Antibody mutations at the surface of a DjlA-type domain

Target, a Bacteroidota protein with a co-chaperone DjlA N-terminal domain: MLTSRPFWDGIGGLAYAFAKADQNISPEEMRAFAEKIEKSFRHIPTNFPGRAEAILQLFYTLDYPPEKAYAEALQNLSTVKEEVRNYRFDILDVFRTVIGADGLLHPKEEEFLRRLDADLARISE

Starting antibody Fv: VH: QVHLEESGGGLVKPGGSLRLSCVASGFTFSDSLMSWIRQAPGKGLEWLSYILSSGRSTSNADSMKGRFTISRDNARSSLYLQVHSLRVEDTAVYYCARFGFRMSRSSKLEFHWGQGTLVTVSS VL: QSALTQPPSASGTPGQRVTISCSGSSSKIDLDFVHWYQQLPGTAPKLLIYSTDNRASGVPDRFSGSRSGTSASLAISGLRSEDEADYYCAALDLSQIMLVFGTGTKVTVL

The predicted pose of the binder on its target:
Amino acid sequence: MLTSRPFWDGIGGLAYAFAKADQNISPEEMRAFAEKIEKSFRHIPTNFPGRAEAILQLFYTLDYPPEKAYAEALQNLSTVKEEVRNYRFDILDVFRTVIGADGLLHPKEEEFLRRLDADLARISE
Amino acid sequence: QVHLEESGGGLVKPGGSLRLSCVASGFTFSDSLMSWIRQAPGKGLEWLSYILSSGRSTSNADSMKGRFTISRDNARSSLYLQVHSLRVEDTAVYYCARFGFRMSRSSKLEFHWGQGTLVTVSS
Amino acid sequence: QSALTQPPSASGTPGQRVTISCSGSSSKIDLDFVHWYQQLPGTAPKLLIYSTDNRASGVPDRFSGSRSGTSASLAISGLRSEDEADYYCAALDLSQIMLVFGTGTKVTVL
């Protein structure tokens, strides 16, 4: 299923909200995270390659509020419910893998993933 | 000291092409999100496009559709705008810009502009 | 058809307060995070205010930003002759995830 621009604007916003919740992320760390997000989603068909990476880096550059980015990401995803329903578990798996790359999930990371799971389930109903 | 130096502007006939360049110094160019902004004589500012540190470009103003291509060379600390099929309404000063940047979490945001390069499209 | 609208001009005498409004054309324009730029004659613009009310480095505290309802505002208190310039707001267009500029306001010091 081909994914649309609001899907990737959503993914970018979610990734940004996570990265800023972990605070004190440097520009170099943010760039590496954005590239990892882009690479981890390459298996999903799209006409908008690199869009999530771009949103993530733009929001970082603007110092965008992370809680606002999360809410707006869900709004974007809610406009493409069929795409979310089709890729919900791919989204969760990528975030779990990217967040847990050091082999451990901190309590804040587990809470983010729990929140994301619930929110994506609500959108895809 | 941050410096952005645009070049490559000039007089061009309608339908012509130009390549605008911007050489950067005083910051880590490869870490920065860069953009082009233009200003027609007596008019306001227009954000054209921006390009990620990776070289992937992700936004184009409607006025750019299919005619302008943004690119960068991180090894040379340079930003480019290739402009094609120029029209009289493309006459403007073209600015190279570094989007807001901070060195640390407690620093204020900074935003840097070059001096601009003039493109005149006239028959 | 501009996404952000400003009054075309504003004026005051030295020492007065001048206020410039910035209004979005749709709900997709994020007015919570408005930037303000000053452009002196013959120069490139410079950032004054970012994210609604934060002053950029080196900007005097007589410049301030705010938001009220459906618009953002730049205020210049204690107006000085060197404040004669064009002023632009910028906001994020959420439909394109791109900054857009307002129509600009020429401030004249009488």

The site is mostly helical. A hydrophobic patch formed by the target's Ile55, Leu58, Phe59, Leu62 and Tyr64 lies among polar residues, with Arg31, Glu53 and Gln57 facing the heavy chain and Lys68 and Glu72 facing the light chain. Residues labelled heavy or light belong to the antibody, and all others to the target. Numbering is sequential along each chain. All structures and binding effects here are computed estimates that only experiments could confirm.

Round 1 combines heavy Ser53→Thr in CDR-H2 with light Ile97→Val in CDR-L3. The serine hydrogen-bonds to Gln57, and the isoleucine rests against Arg51, Ile55 and Leu58. The pair is predicted to be helpful and becomes the running best. Threonine keeps the hydrogen bond, adds one involving the backbone, and packs against Arg31 and Gln57, while valine keeps the isoleucine's partners. The extra methyl on threonine may improve the fit, but neither mutation is tested alone.

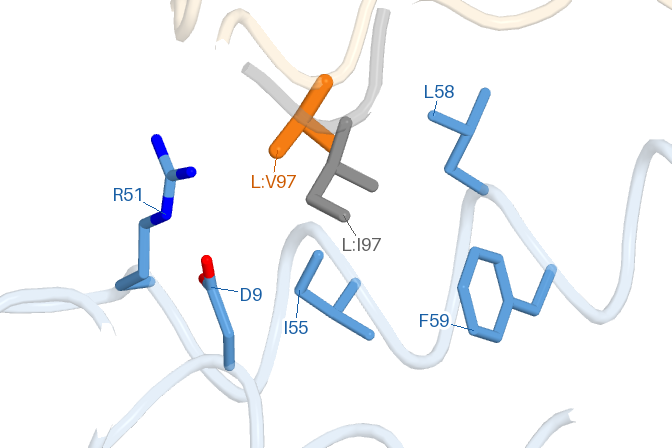
Light Ile97→Val near Arg51, Ile55 and Leu58, with the old side chain in gray, the new one in orange and target residues in blue. These views use one predicted model apiece and draw its polar contacts as dashes; the description keeps to bonds found in a majority of the models.

Round 2 tries heavy Met103→Leu at a CDR-H3 position with no lasting target contact. The swap is predicted to be harmless but brings no gain, so the running best stands. Leucine makes no lasting contact either, which probably explains why the two hydrophobic residues serve about equally.

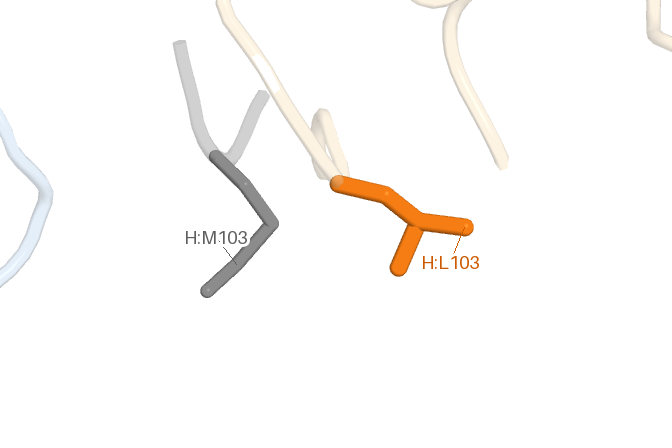
Heavy Met103→Leu, with no target residue near enough to be drawn.

In round 3, heavy Thr53→Glu comes with heavy Arg56→Asn. The threonine contacts Arg31 and Gln57, while the arginine forms salt bridges with Glu38 and Glu53 and lies against Gly50. Together they are predicted to be very harmful and are dropped. The antibody no longer has a reliable placement on the target. Making CDR-H2 more negative beside two target glutamates is a plausible cause, though the effects of the two mutations cannot be separated.

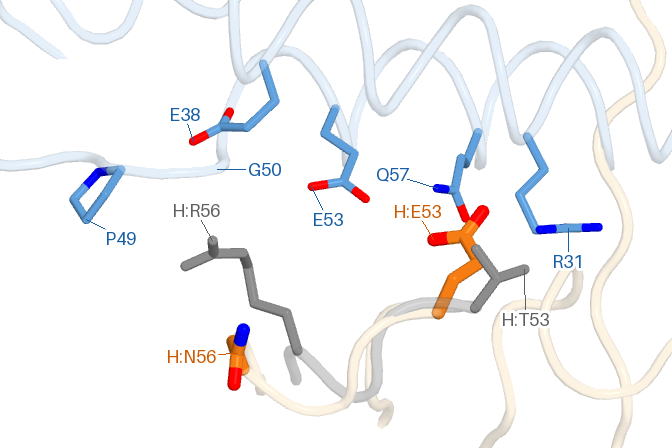
Heavy Thr53→Glu and Arg56→Asn laid onto the earlier design's pose, near Arg31, Glu38, Glu53 and Gln57.

Round 4 lengthens an acidic side chain in CDR-L1 with light Asp30→Glu. The aspartate hydrogen-bonds to Tyr64 and pairs with Lys68, close to the like-charged Glu72. This is predicted to be harmless, with no advantage over the running best, and Asp30 stays. Glutamate loses the hydrogen bond but keeps the salt bridge, suggesting that charge matters more here than exact length.

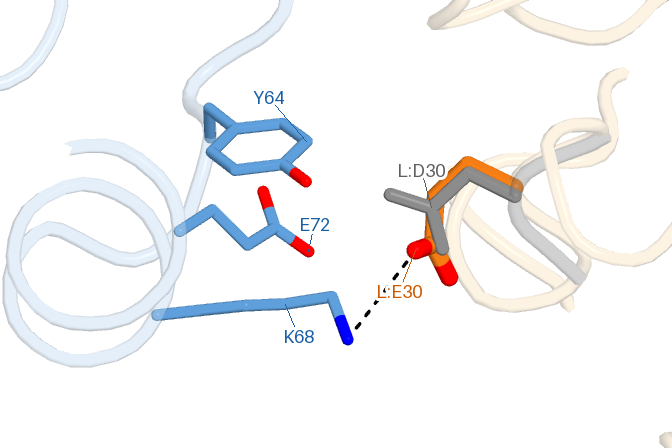
Light Asp30→Glu beside Tyr64, Lys68 and Glu72.

Light Leu92→Tyr, in round 5, changes a CDR-L3 residue nestled against Phe59 and Tyr64. It is predicted to be severely harmful and is discarded. No dependable binding arrangement emerges. The likely reason is that a space suited to leucine cannot accept a longer, rigid ring with a polar tip.

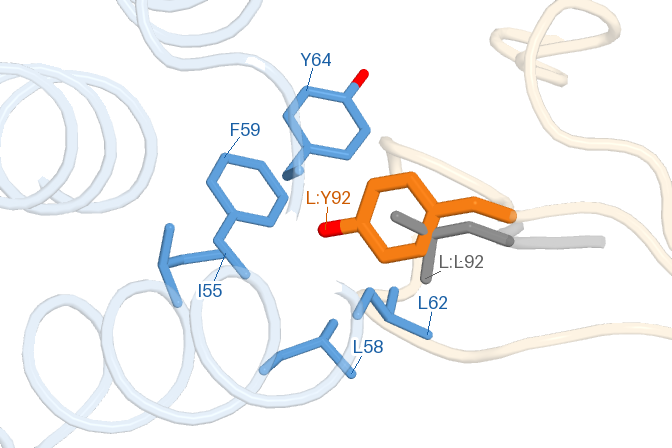
Light Leu92→Tyr among Ile55, Leu58, Phe59, Leu62 and Tyr64.

Round 6 makes heavy Leu52→Ser, where the CDR-H2 leucine lies across Glu53, Ala54 and Gln57. This mutation is predicted to be helpful and joins the running best. Serine touches only Ala54, but elsewhere heavy Ser57 reaches Gly50 and light Leu94 reaches Glu72, while a few other contacts fall away. A small polar residue may let the loop settle more comfortably on this partly polar stretch of helix.

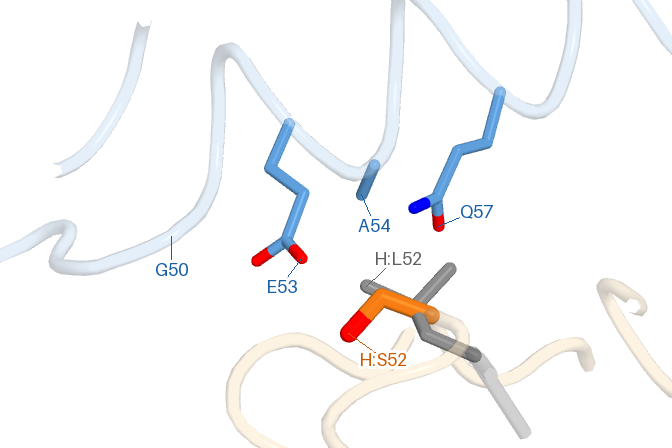
Heavy Leu52→Ser next to Gly50, Glu53, Ala54 and Gln57.

Round 7 alters CDR-L3 with light Leu94→Pro and light Val97→Ile. At this point the leucine touches Glu72 and the valine touches Ile55. The combination is predicted to be strongly harmful and is not kept. Proline loses Glu72, while isoleucine holds Ile55 and adds Asp9. Across the interface, heavy Asp31 stops touching Pro27 and Glu28. Proline may distort the loop, although this round alone cannot assign the cause.

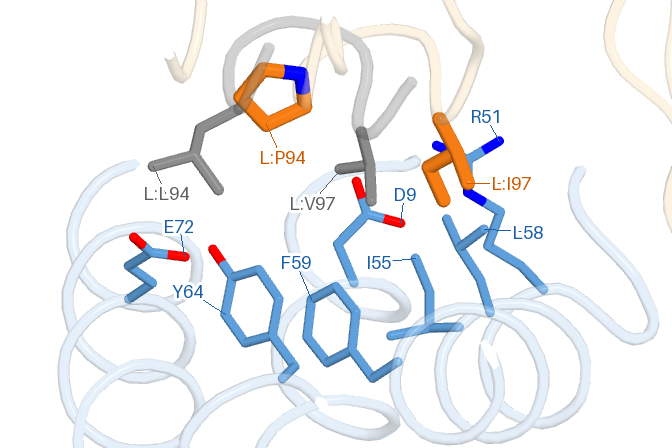
Light Leu94→Pro and Val97→Ile, with target residues including Asp9, Ile55, Tyr64 and Glu72.

Round 8 introduces heavy Ser32→Tyr in CDR-H1, where the serine has no consistent partner on the target. The change is predicted to be helpful, and the running best now carries it. Tyrosine packs against Pro27, and heavy Ser52 gains contact with Glu53. Aromatic rings sit well against proline, so the larger residue probably makes use of surface that serine could not reach.

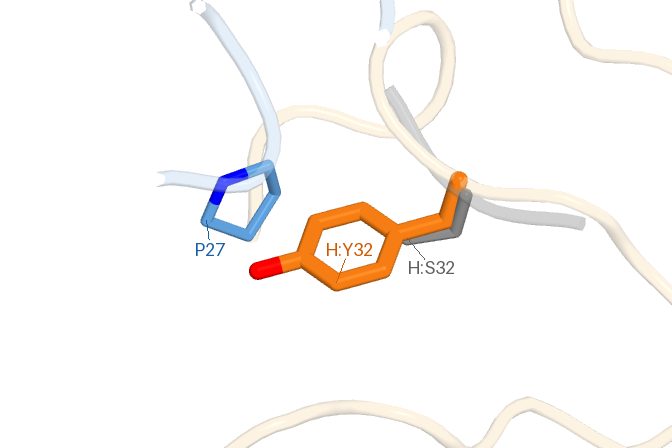
Heavy Ser32→Tyr beside Pro27.

Heavy Arg56→Gly is the mutation in round 9. The arginine now lies along Glu38 and Gly50 and forms a salt bridge with Glu38, though the positive Arg42 is close. Removing the side chain is predicted to be harmful, so arginine stays. Glycine only grazes Pro49 and Gly50, and heavy Asp31 and Tyr32 both lose Pro27. The salt bridge and packing appear to be worth more than any relief from repulsion by Arg42.

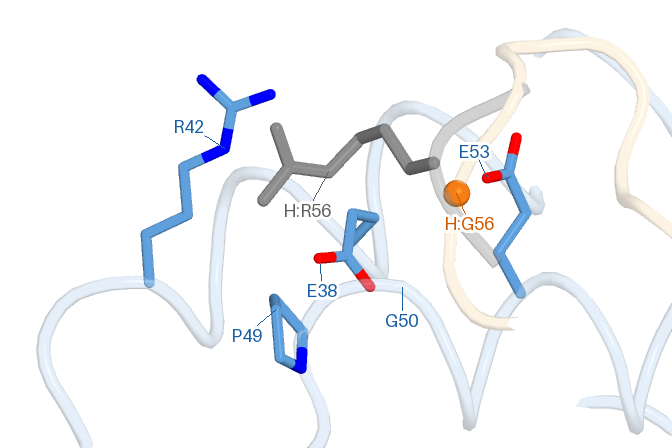
Heavy Arg56→Gly near Glu38, Arg42, Pro49 and Gly50.

Round 10 pairs light Lys28→Leu with light Leu31→Arg in CDR-L1. The lysine forms a salt bridge with Glu72, whereas the leucine has no regular target contact. The predicted effect is very harmful, and both are set aside. Neither new residue engages the target, and light Phe33 trades Lys68 for Tyr64. Losing the salt bridge may contribute, as may placing arginine in a loop that faces Lys68.

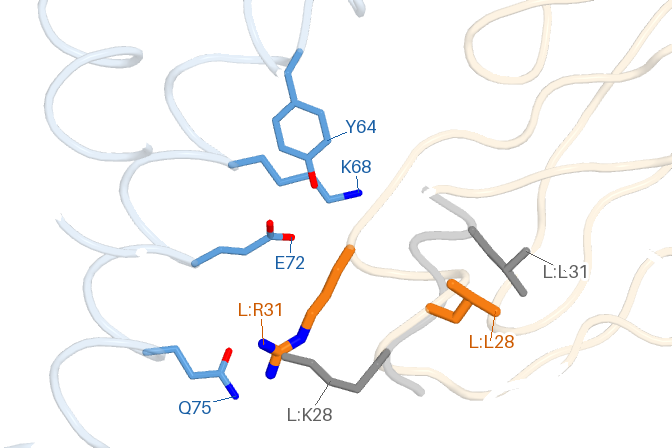
Light Lys28→Leu and Leu31→Arg, with Tyr64, Lys68, Glu72 and Gln75.

Round 11 tests light Leu94→Pro by itself, again replacing the leucine that touches Glu72. Even alone, it is predicted to be highly harmful and is rejected. Proline has no stable contact, light Lys28 loses its salt bridge to Glu72, and light Asp30 loses its hydrogen bond to Tyr64. New contacts from CDR-H3 do not compensate. Proline's constrained backbone probably disturbs the light-chain loops, which could also account for round 7.

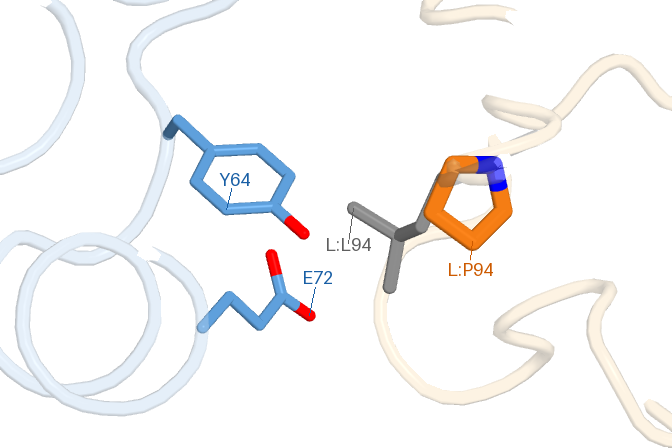
Light Leu94→Pro near Tyr64 and Glu72.

In round 12, heavy Arg56→Gly returns alongside light Asn54→Ser. The arginine contacts Glu38 and Gly50, while the CDR-L2 asparagine makes no persistent contact. This pair is predicted to be very harmful, leaving the running best unchanged. Glycine merely brushes Pro49, Gly50 and Ala54, heavy Asp31 and Tyr32 again lose Pro27, and the serine finds no partner. The contacts do not explain why the loss is larger than with glycine alone.

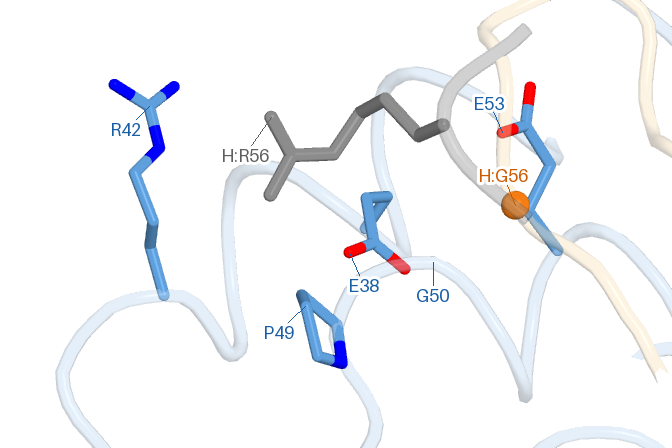
Heavy Arg56→Gly with Glu38, Arg42, Pro49, Gly50 and Glu53.

Round 13 combines light Asp32→Asn with light Leu94→Pro. The aspartate forms a salt bridge with Lys68, and the leucine sits against Glu72. A strongly harmful effect is predicted, and neither mutation carries forward. The neutral asparagine loses Lys68. Proline does touch Glu72 this time, so its cost more likely comes from loop shape than from that contact. Because proline is costly alone, the asparagine's share is unknown.

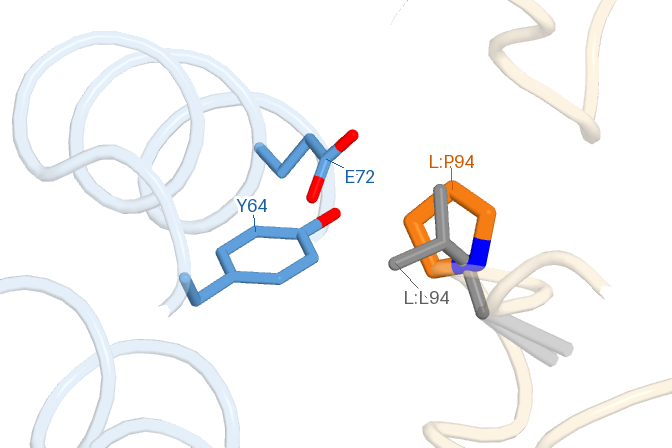
Light Leu94→Pro shown with Tyr64 and Glu72.

Round 14 tries heavy Ser52→Arg, where the serine sits against Glu53 and Ala54. The mutation is predicted to be severely harmful, so serine remains. The antibody shifts on the target, and instead of pairing with Glu53, the arginine hydrogen-bonds to the backbone of Tyr60 and touches Asp63. Heavy Tyr32 loses Pro27 and heavy Leu33 loses Gln57. As in round 6, this position seems to favor a small side chain.

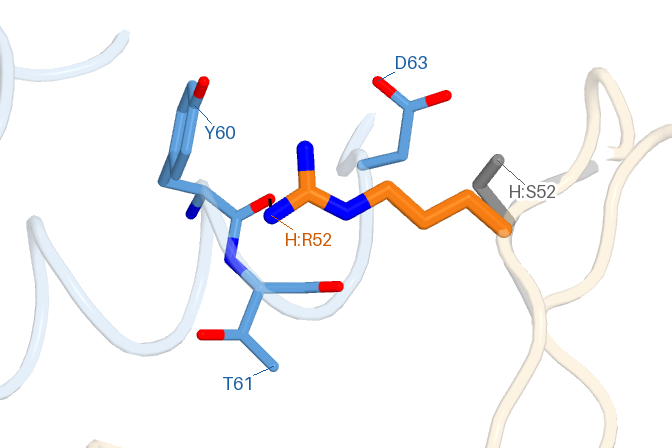
Heavy Ser52→Arg near Tyr60, Thr61 and Asp63, with the old binder laid onto the new pose.

Light Asp30→Tyr, in round 15, replaces the aspartate that bonds with Tyr64 and Lys68. It is predicted to be very harmful and is not adopted. Tyrosine packs against both residues but makes neither the hydrogen bond nor the salt bridge, and light Lys28 loses Glu72. Since glutamate is tolerated here, the missing negative charge is a likely cause, perhaps along with the ring's bulk.

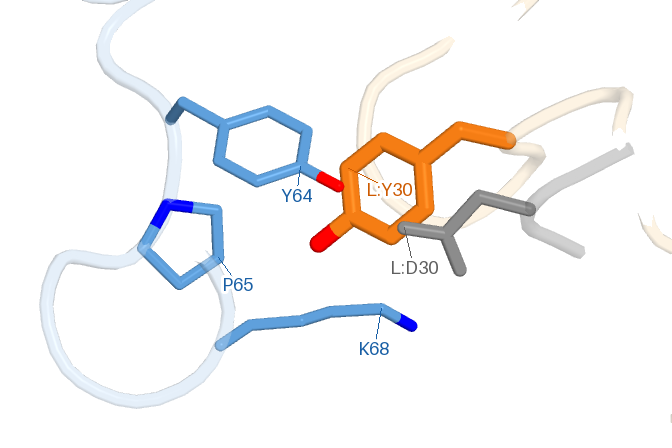
Light Asp30→Tyr beside Tyr64, Pro65 and Lys68.

Round 16 makes heavy Leu33→Arg and heavy Ser52→Ala. The CDR-H1 leucine packs against Gln57 and Leu58, and the serine against Glu53 and Ala54. Predicted to be highly harmful, the pair is discarded. The model cannot place this variant on the target with confidence. Burying a charge against Leu58 looks more disruptive than removing a hydroxyl, but neither mutation is tested separately.

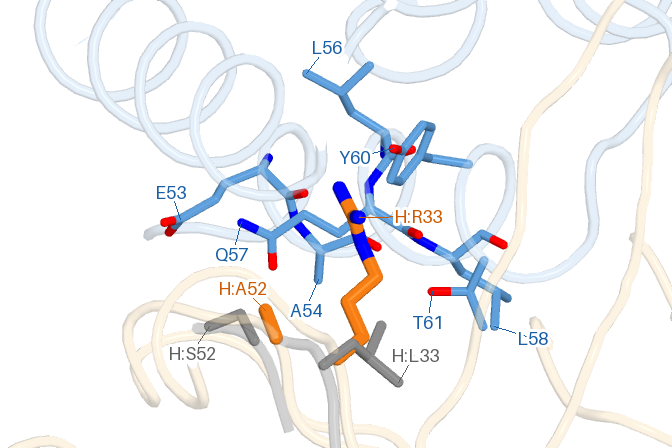
Heavy Leu33→Arg and Ser52→Ala laid onto the earlier design's pose, near Glu53, Ala54, Gln57 and Leu58.

Round 17 brings heavy Ser30→Leu together with heavy Ser54→Val. Ser30 only skims Arg31, while Ser54 hydrogen-bonds to Glu53. The two are predicted to be harmful and are left out. Leucine packs against Arg31 and valine against Glu35, but the hydrogen bond is gone, as is the salt bridge from light Lys28 to Glu72. Hydrophobic contact with charged residues may be a poor exchange for those polar interactions.

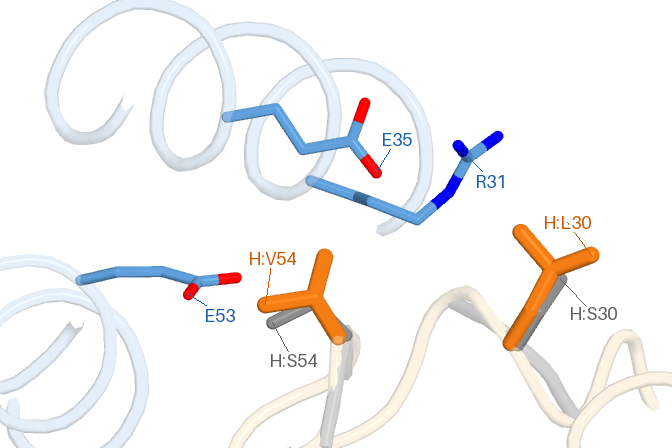
Heavy Ser30→Leu and Ser54→Val near Arg31, Glu35 and Glu53.

The best design overall is the one from round 8, carrying heavy Ser32→Tyr, Leu52→Ser and Ser53→Thr, plus light Ile97→Val. It is predicted to bind far better than the start, and its interface is modelled with confidence.

Final antibody Fv: VH: QVHLEESGGGLVKPGGSLRLSCVASGFTFSDYLMSWIRQAPGKGLEWLSYISTSGRSTSNADSMKGRFTISRDNARSSLYLQVHSLRVEDTAVYYCARFGFRMSRSSKLEFHWGQGTLVTVSS VL: QSALTQPPSASGTPGQRVTISCSGSSSKIDLDFVHWYQQLPGTAPKLLIYSTDNRASGVPDRFSGSRSGTSASLAISGLRSEDEADYYCAALDLSQVMLVFGTGTKVTVL

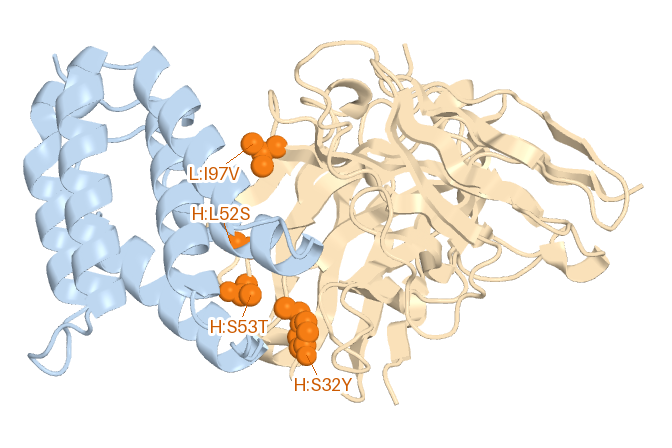
The final complex, with the target in pale blue, the binder in pale orange and the side chains that differ from the start as orange spheres.

Against this target, the predictions favor a hydrophobic center with closely matched side chains. Heavy Leu33 and Tyr50 cover Leu58, heavy Phe99 covers Thr61 and Leu62, and light Leu92 and Val97 meet the patch around Ile55, Phe59 and Tyr64. Along the heavy-chain edge, they favor tyrosine at position 32 against Pro27 and a small residue at 52 beside Ala54. Heavy Thr53 and Ser54, which arrive or are replaced only alongside other mutations, supply hydrogen bonds to Gln57 and Glu53.

Around the rim, the favored design matches charges: heavy Asp31 to Arg31, heavy Arg56 to Glu38, light Lys28 to Glu72, and light Asp30 and Asp32 to Lys68. Glutamate also serves at light 30. The predictions disfavor tyrosine at light 30 or 92, arginine at heavy 52, glycine at heavy 56 and proline at light 94. On the weaker evidence of paired mutations, they also argue against a charge at heavy 33 and against trading the rim's polar partners for hydrophobic ones.